# Fitting a nanobody to an HTH cro/C1-type domain-containing protein

How can a binder cover hydrophobic side chains while accommodating the acidic ones beside them? That is the problem at this largely helical site on an HTH cro/C1-type domain-containing protein, where glutamates lie among nonpolar residues. All structures and binding outcomes here come from computer models, not measurements.

Target sequence: MNIKPIRNDDDLQAAFRRLEAIFQAEPGTPEADEMEVLVTLIEVYENRHYPIHPANPIDAIKFCMDQQGLTPRDLERYIGPSGRVSEVLNGKRGLSLSMIKRLHDGLRIPYESLLASA

Starting nanobody: QWQLVESGGGLVQAGGSLRLSCTASGFTSRPFYIGWYRQTAGNEREWVALILKGGMPLYADSVKGRFTISRDNAKNTVYLQMNSLKPEDTAVYYCTAFAREGGGPWRKYWGQGTPVTVSS

Computed backbone of the complex, before any changes:
């Protein structure tokens, strides 16, 4: 099994064509291991080219809510009472370091997004 | 149980346009990709266009610039806009998903197919 990074669209096409050649591989075979690696490499490439990280913390939180189907109520465990959640989402209250940690740990929002200057 | 329901095929003159749609349902997680394959008489099914889980499109060289794939997540529907159609685009078009169900192996799942005929 030769492992190659996917650096451009031509590499992506080659990875996809290899995946298509082995997609029915039986579990426990070298081809099945290669398929798992190819799926992972394609997902990494996609994440780098889709989506673009939000420019500020509020947009990052809203983007995460949309992706996971969350409501402002679901943010209470990370931010606090509904009034505080509303103030944060409307830009009237900044994020504390404890809120940032909880949002990162619970929703997997990158620290660089949550620490970005508004 | 999973379903892939396609529509939008038909007869069109060369240079014309068609829009295919495919609604996916019943998968336990979002498929790794959803897209379109096509099959002409006597040939293997060939890749046309697909959209990855994160939204990135991939196109076969023969359709780049003429076909556009897109997704409406609210409707769980993938669209293939086919412009500048040529007689060689005549085929049965299959909606296809590549997914892993319940921790099992990766598999391709196929719709019933929708015929597209492009006349001179």
């Amino acid at each position: 099994m030769n492992i190659k990074p996917i650096r451009n669209d031509d590499d992506l096409q080659a990875a996809f064509r290899r995946l298509e050649a082995i997609f029915q591989a039986e579990p426990g075979t070298p081809e099945a291991d290669e398929m798992e690696v190819l799926v992972t490499l394609i997902e990494v490439y996609e994440n780098r080219h889709y989506p673009i990280h939000p420019a500020n913390p509020i947009d990052a939180i809203k983007f995460c809510m949309d992706q996971q189907g969350l409501t402002p109520r679901d943010l209470e465990r990370y931010i606090g009472p509904s009034g505080r959640v509303s103030e944060v989402l409307n830009g009237k209250r900044g994020l504390s370091l404890s809120m940032i940690k909880r949002l990162h740990d619970g929703l997997r929002i990158p620290y660089e997004s949550l620490l970005a200057s508004a | 149980q999973w379903q892939l329901v396609e529509s939008g095929g038909g007869l069109v003159q060369a240079g014309g346009s068609l829009r295919l749609s495919c609604t996916a349902s019943g998968f336990t997680s979002r498929p790794f990709y959803i897209g379109w394959y096509r099959q002409t008489a006597g040939n293997e099914r060939e890749w046309v266009a697909l959209i990855l889980k994160g939204g990135m499109p991939l196109y076969a060289d023969s359709v780049k610039g003429r076909f556009t794939i897109s997704r409406d997540n609210a409707k769980n529907t993938v669209y293939l806009q086919m412009n500048s159609l040529k007689p060689e685009d005549t085929a049965v078009y299959y909606c296809t998903a590549f997914a892993r169900e319940g921790g099992g192996p990766w598999r391709k799942y196929w719709g019933q197919g929708t015929p597209v005929t492009v006349s001179s």

Numbering is sequential along each chain, not by an antibody scheme. Each design makes replacements in the nanobody and is compared with the parent sequence, the best so far. Only improvements are carried forward.

## Around target Phe16 and Glu46

Is changing phenylalanine 32 to leucine and leucine 50 to phenylalanine beneficial, detrimental or neutral? Neutral, by prediction. Leu32 keeps target Val39 and Glu43 but loses Ile42, while Phe50, although larger than leucine, makes no lasting contact with target Phe16. A backbone hydrogen bond to target Glu46 shifts from binder Met56 to Lys53. The contacts do not explain why the lost packing is tolerated.

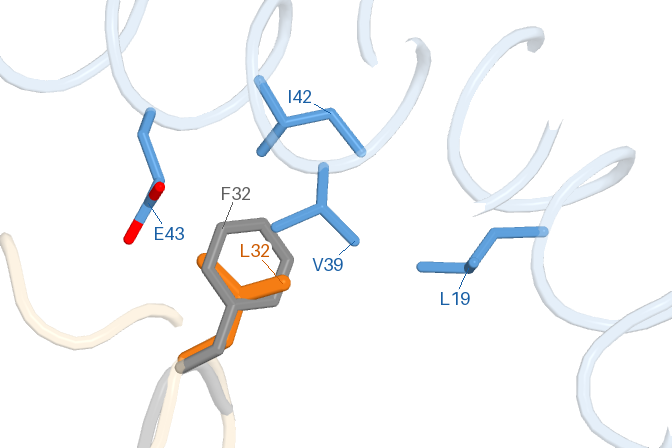
Phenylalanine 32 to leucine, with the old side chain gray, the new one orange, and target Leu19, Val39, Ile42 and Glu43 blue. Throughout, dashed lines are the polar contacts of just the one model drawn; the text goes by what most predictions agree on, which may be fewer bonds.

Would tyrosine 59 to arginine and arginine 100 to glycine make the binder better? Probably not; it looks unchanged. Position 59 bonds to target Gln13 through its backbone, which arginine preserves. Gly100 gives up the salt bridge to target Glu36, suggesting that this charge pair is dispensable here.

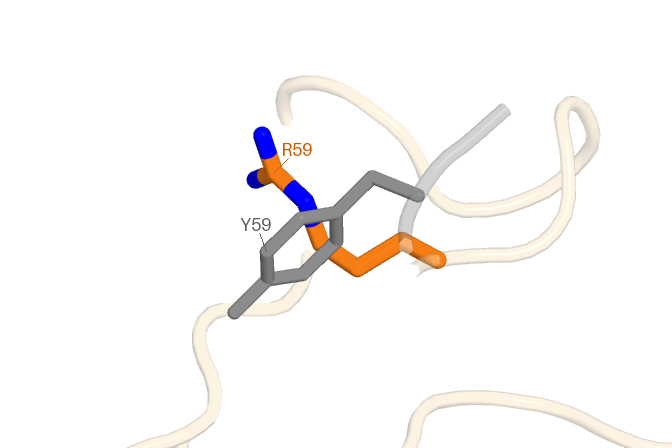
Tyrosine 59 to arginine, with no target residue near enough to show.

Do glycine 54 to isoleucine and lysine 108 to asparagine impair binding? Yes, predicted binding is impaired. In the parent sequence, the Gly54 backbone bonds to target Glu46, while Lys108 pairs with target Glu20 and rests against Phe23. The new design cannot be placed reliably, so contacts offer no explanation.

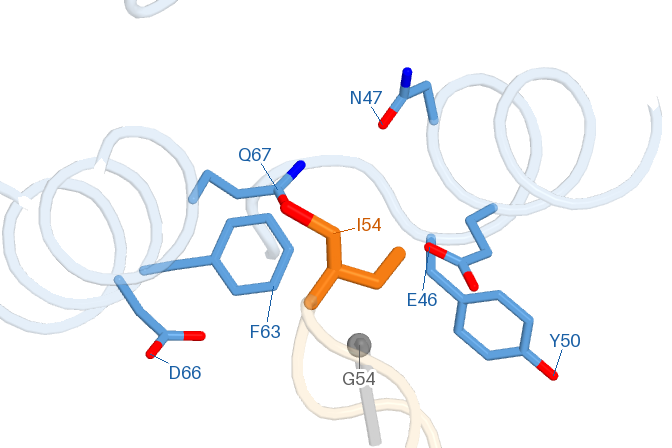
Glycine 54 to isoleucine, with target Glu46, Asn47 and Tyr50.

Are leucine 50 to isoleucine and glycine 54 to glutamine beneficial, detrimental or neutral? They are predicted to be beneficial, and both enter the parent sequence. Ile50 touches target Phe16 as leucine does. Gln54 keeps the backbone bond to target Glu46, adds packing against Glu46 and Ile52, and hydrogen-bonds to Asn47. An uncharged amide plausibly suits this partly polar surface, although neither replacement is tested alone.

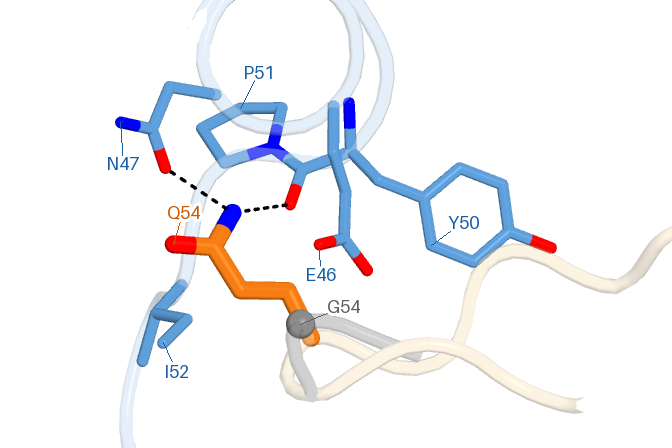
Glycine 54 to glutamine, with target Glu46, Asn47, Tyr50 and Ile52.

Would lysine 53 to phenylalanine and glycine 55 to alanine improve the binder? Probably not; it looks worse. Phe53 trades the salt bridge with target Glu43 for contact with Cys64 and a backbone bond to Glu46, while Ala55 retains glycine's backbone bond. Binder Arg30 and Asn73 gain contacts, but Trp106 loses a hydrogen bond to target Glu36. The gains may not repay the lost charge pairing on this acidic helix.

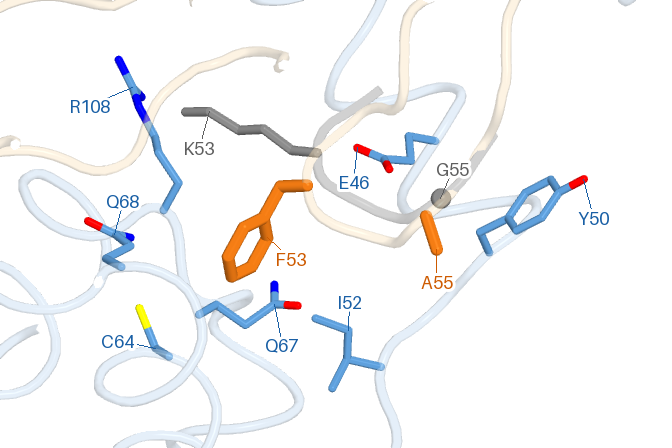
Lysine 53 to phenylalanine and glycine 55 to alanine, with target Glu46, Tyr50 and Cys64.

## Target Glu20, Phe23 and the neighboring helix

Do phenylalanine 32 to leucine and tyrosine 33 to arginine impair binding? Yes, severely in the prediction, and no dependable pose emerges. In the parent sequence, Phe32 covers target Val39, Ile42 and Glu43, while Tyr33 meets target Phe16 and bonds to Glu20. Since an earlier design tolerates Leu32, suspicion falls on Arg33, whose charge may be unwelcome against a nonpolar ring.

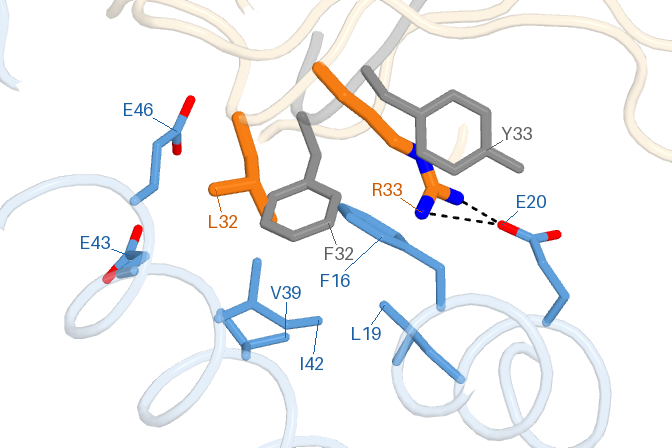
Phenylalanine 32 to leucine and tyrosine 33 to arginine, with target Phe16, Glu20, Val39 and Ile42.

Is changing methionine 56 to alanine and lysine 108 to isoleucine beneficial, detrimental or neutral? Beneficial in the model, so both are kept. Ala56 gives up target Leu12 and Tyr45 but holds Glu46 and Tyr50. Ile108 stays against target Phe23 without lysine's salt bridge to Glu20, and binder Tyr33 also loses its bond to that glutamate. Binder Phe32 and Leu52 now reach target Leu19 and Leu12, respectively, so nonpolar packing may outweigh the losses.

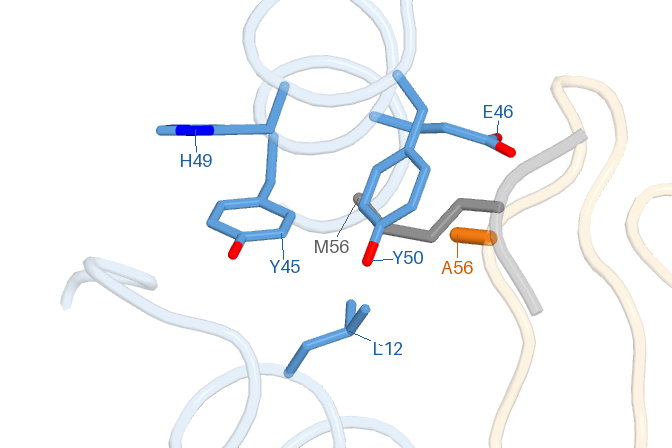
Methionine 56 to alanine, with target Leu12, Tyr45, Glu46 and Tyr50.

Would phenylalanine 32 to leucine and glutamine 54 to leucine make a better binder? Probably not; it looks much the same. Leu32 loses target Leu19. Leu54 exchanges glutamine's side-chain hydrogen bonds for packing that extends to target Phe63, perhaps an even trade. Elsewhere, binder Lys53 gains a backbone bond and Tyr59 loses one.

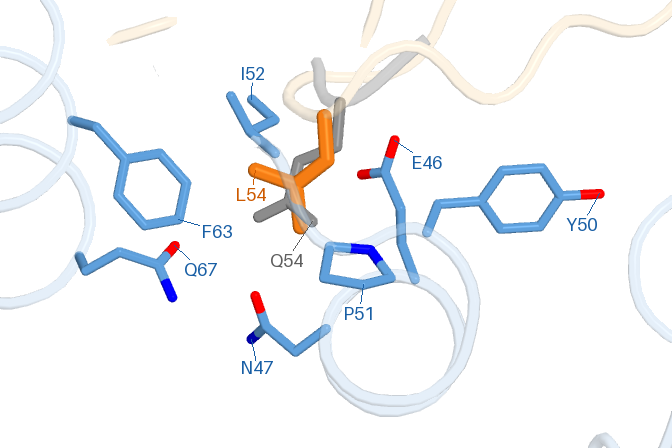
Glutamine 54 to leucine, with target Glu46, Asn47, Ile52 and Phe63.

Do phenylalanine 32 to leucine and tyrosine 33 to phenylalanine impair binding? No, they improve predicted binding and join the parent sequence. Leu32 again loses target Leu19, and binder Tyr59 loses its bond to target Gln13. Phe33, however, touches target Phe23 as well as Phe16. The tyrosine hydroxyl no longer bonds to target Glu20 in the parent, so removing it may avoid burying an unpaired polar group. The neutral designs containing Leu32 point toward Phe33 without proving it responsible.

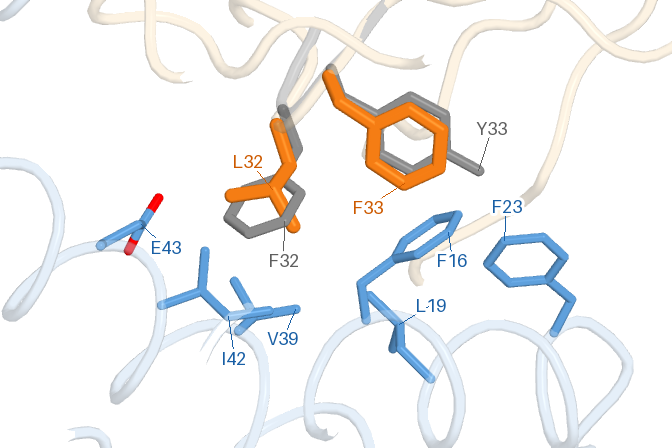
Phenylalanine 32 to leucine and tyrosine 33 to phenylalanine, with target Phe16, Leu19, Phe23 and Val39.

## The CDR2 side of the interface

Are glutamine 54 to tyrosine and arginine 100 to threonine beneficial, detrimental or neutral? Detrimental, as computed. Tyr54 reaches target Phe63 and Gln67 but loses Ile52 and the amide's hydrogen bonds. Thr100 drops the salt bridge to target Glu36. Because an earlier design tolerates losing that bridge, a poor fit of the bulky ring seems the likelier cause.

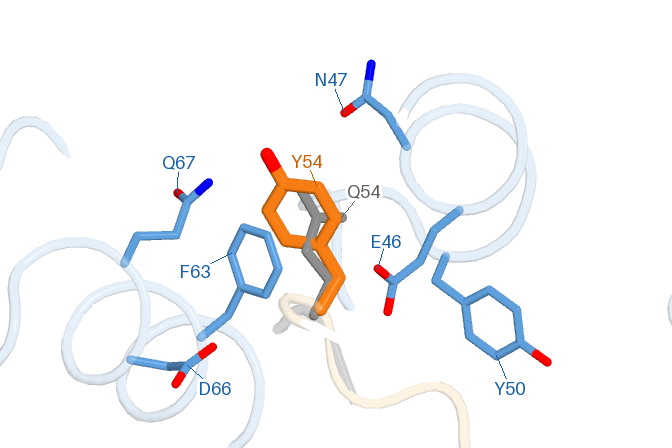
Glutamine 54 to tyrosine, with target Glu46, Asn47, Phe63 and Gln67.

Would leucine 58 to tyrosine and tyrosine 59 to serine make the binder better? Probably not; it looks far worse. Leu58 nestles against target Leu12, Gln13 and Phe16, whereas Tyr58 engages only Gln13, adding hydrogen bonds there. Ser59 loses an already marginal contact, and binder Trp47 and Gln54 also shed interactions. The new polar bonds seem a poor substitute for leucine's hydrophobic fit.

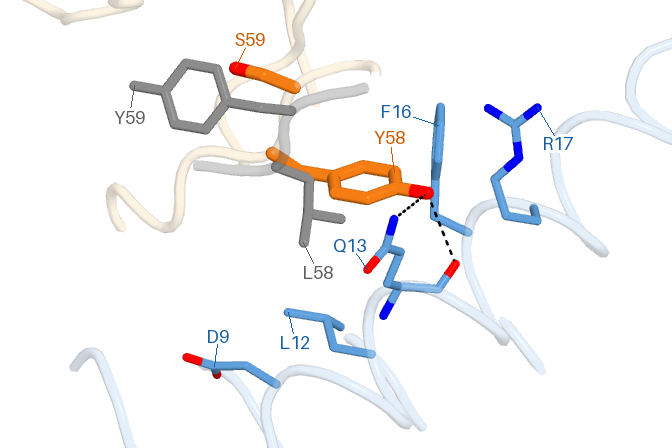
Leucine 58 to tyrosine and tyrosine 59 to serine, with target Leu12, Gln13 and Phe16.

Do arginine 30 to phenylalanine and isoleucine 50 to glutamate impair binding? Yes, modelled binding is weaker. Phe30 forfeits the salt bridge to target Asp66 and finds no stable partner. Glu50 still touches target Phe16, but sets a carboxylate against a nonpolar ring on an already acidic surface. Either change could account for the decline.

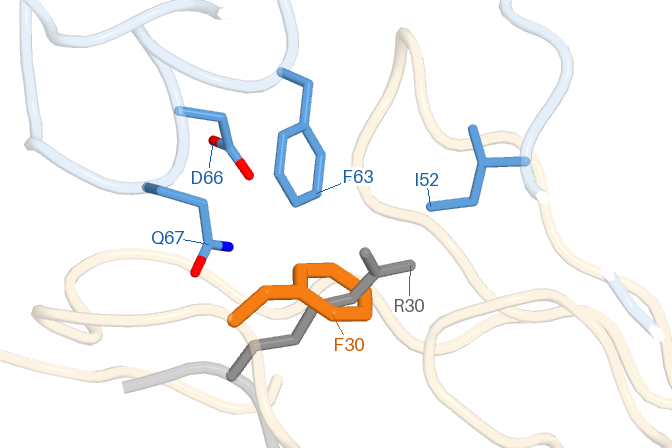
Arginine 30 to phenylalanine, with target Ile52, Phe63, Asp66 and Gln67.

Is changing glutamine 54 to aspartate and tryptophan 106 to tyrosine beneficial, detrimental or neutral? The prediction is strongly detrimental. Asp54 lacks glutamine's side-chain bonds and brings negative charge close to target Glu46. The smaller Tyr106 keeps target Val39 but loses Met35, and binder Pro105 leaves target Pro27. Repulsion and reduced packing may both contribute.

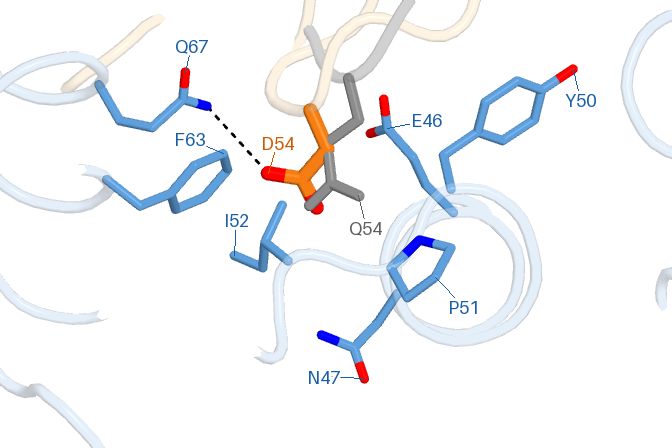
Glutamine 54 to aspartate, with target Glu46, Asn47, Tyr50 and Ile52.

## CDR3 and the other loops

Would glycine 55 to asparagine and phenylalanine 98 to valine improve the binder? Probably not; it looks worse. Asn55 preserves the backbone bond to target Glu46. Phe98 spans target Leu19, Phe23 and Met35, whereas Val98 reaches only Phe23, and binder Leu32 and Pro105 lose contacts too. Valine may be too short to fill this hydrophobic patch.

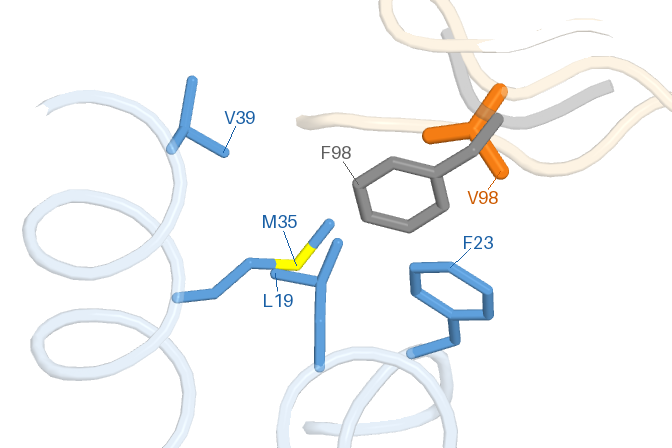
Phenylalanine 98 to valine, with target Leu19, Phe23, Met35 and Val39.

Do leucine 58 to lysine and isoleucine 108 to leucine impair binding? Yes, expected binding falls sharply, and the pose is too uncertain to read. In the parent sequence, Leu58 meets target Leu12, Gln13 and Phe16, and Ile108 meets target Phe23. A charge in the largely nonpolar setting of position 58 is a likelier culprit than the conservative replacement at 108.

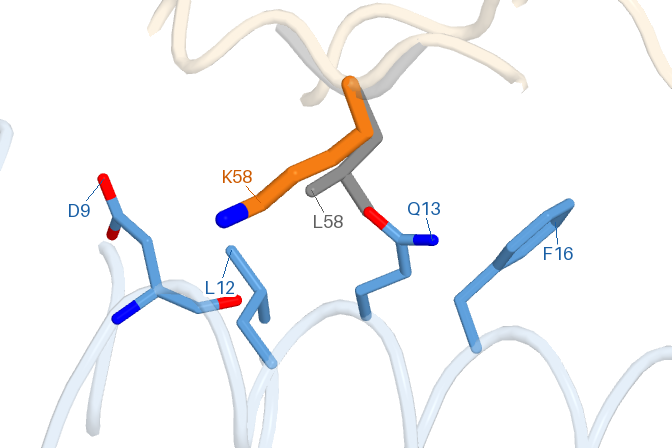
Leucine 58 to lysine, laid onto the parent's pose, with target Asp9, Leu12, Gln13 and Phe16.

Are phenylalanine 33 to tyrosine and phenylalanine 98 to isoleucine beneficial, detrimental or neutral? Highly detrimental, by prediction. Tyr33 keeps target Phe16 but loses Phe23, while Ile98 keeps target Phe23 but loses Leu19 and Met35. Binder Leu32 also leaves target Ile42 and Glu43. Together, these losses suggest a loosened hydrophobic center.

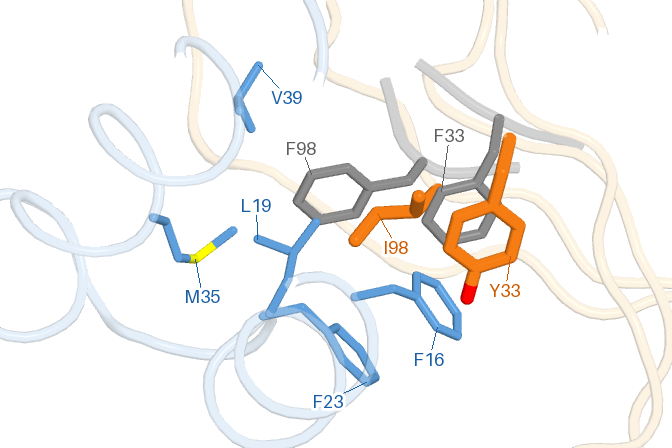
Phenylalanine 33 to tyrosine and phenylalanine 98 to isoleucine, with target Phe16, Leu19, Phe23 and Met35.

Would glutamine 54 to leucine and glutamate 101 to glutamine make the binder better? Probably not; it looks unchanged. Leu54 keeps the backbone bond to target Glu46 and adds packing against Tyr50, which may offset the missing amide bonds. Binder Lys53 again gains a backbone bond. Neither residue at position 101 consistently touches the target.

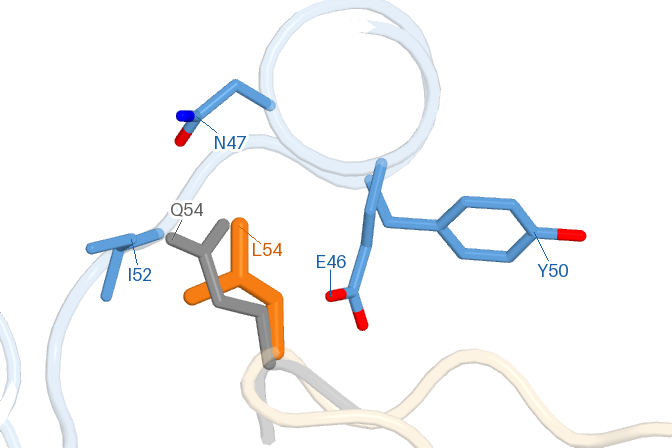
Glutamine 54 to leucine, with target Glu46, Asn47, Tyr50 and Ile52.

Do phenylalanine 98 to tryptophan and arginine 100 to tyrosine impair binding? Yes, predicted binding is greatly impaired. Trp98 lies against target Glu20 and Phe23, abandoning Leu19 and Met35. Tyr100 replaces the salt bridge to target Glu36 with a hydrogen bond and packing. Binder Leu32 loses contacts and Lys53 loses its bridge to target Glu43, suggesting that the larger ring at 98 may unseat the binder.

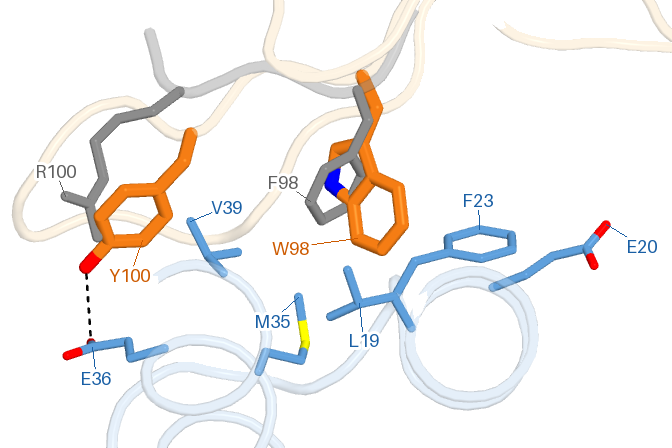
Phenylalanine 98 to tryptophan and arginine 100 to tyrosine, with target Leu19, Glu20, Phe23, Met35 and Glu36.

## The whole interface

Which design is best overall? It is the one carrying Leu32, Phe33, Ile50, Gln54, Ala56 and Ile108. It is predicted to be far better than the start, with moderate confidence in its modelled interface.

Final nanobody: QWQLVESGGGLVQAGGSLRLSCTASGFTSRPLFIGWYRQTAGNEREWVAIILKQGAPLYADSVKGRFTISRDNAKNTVYLQMNSLKPEDTAVYYCTAFAREGGGPWRIYWGQGTPVTVSS

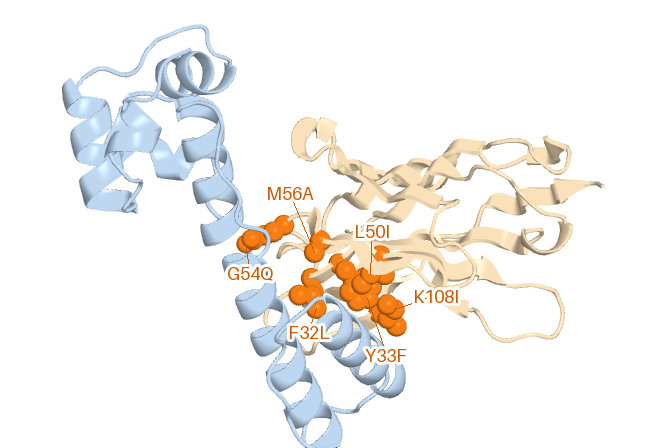
The final complex, with the target pale blue, the binder pale orange, and side chains that differ from the start as orange spheres.

What does this target want from a binder? The predictions favor a closely fitted nonpolar center. That means phenylalanines at binder positions 33 and 98 over target Phe16, Leu19, Phe23 and Met35, aliphatic side chains at binder positions 50, 58 and 108, and Trp106 against target Met35 and Val39. Binder Leu32 and Ala56 suffice along the neighboring helix. Binder Tyr37, Trp47 and Leu52 also make contact but are never varied.

Around that center, the predictions favor keeping binder Arg30 and Lys53 opposite target Asp66 and Glu43, and the backbone bonds from binder positions 54 to 56 to target Glu46. Glutamine or leucine serves at position 54, while the Arg100 salt bridge appears optional.

The predictions argue against charge at binder positions 33, 50 and 58, aspartate at 54, tyrosine at 54 or 58, and shrinking or enlarging Phe98. Because the replacements come in pairs, each single-position preference remains an inference.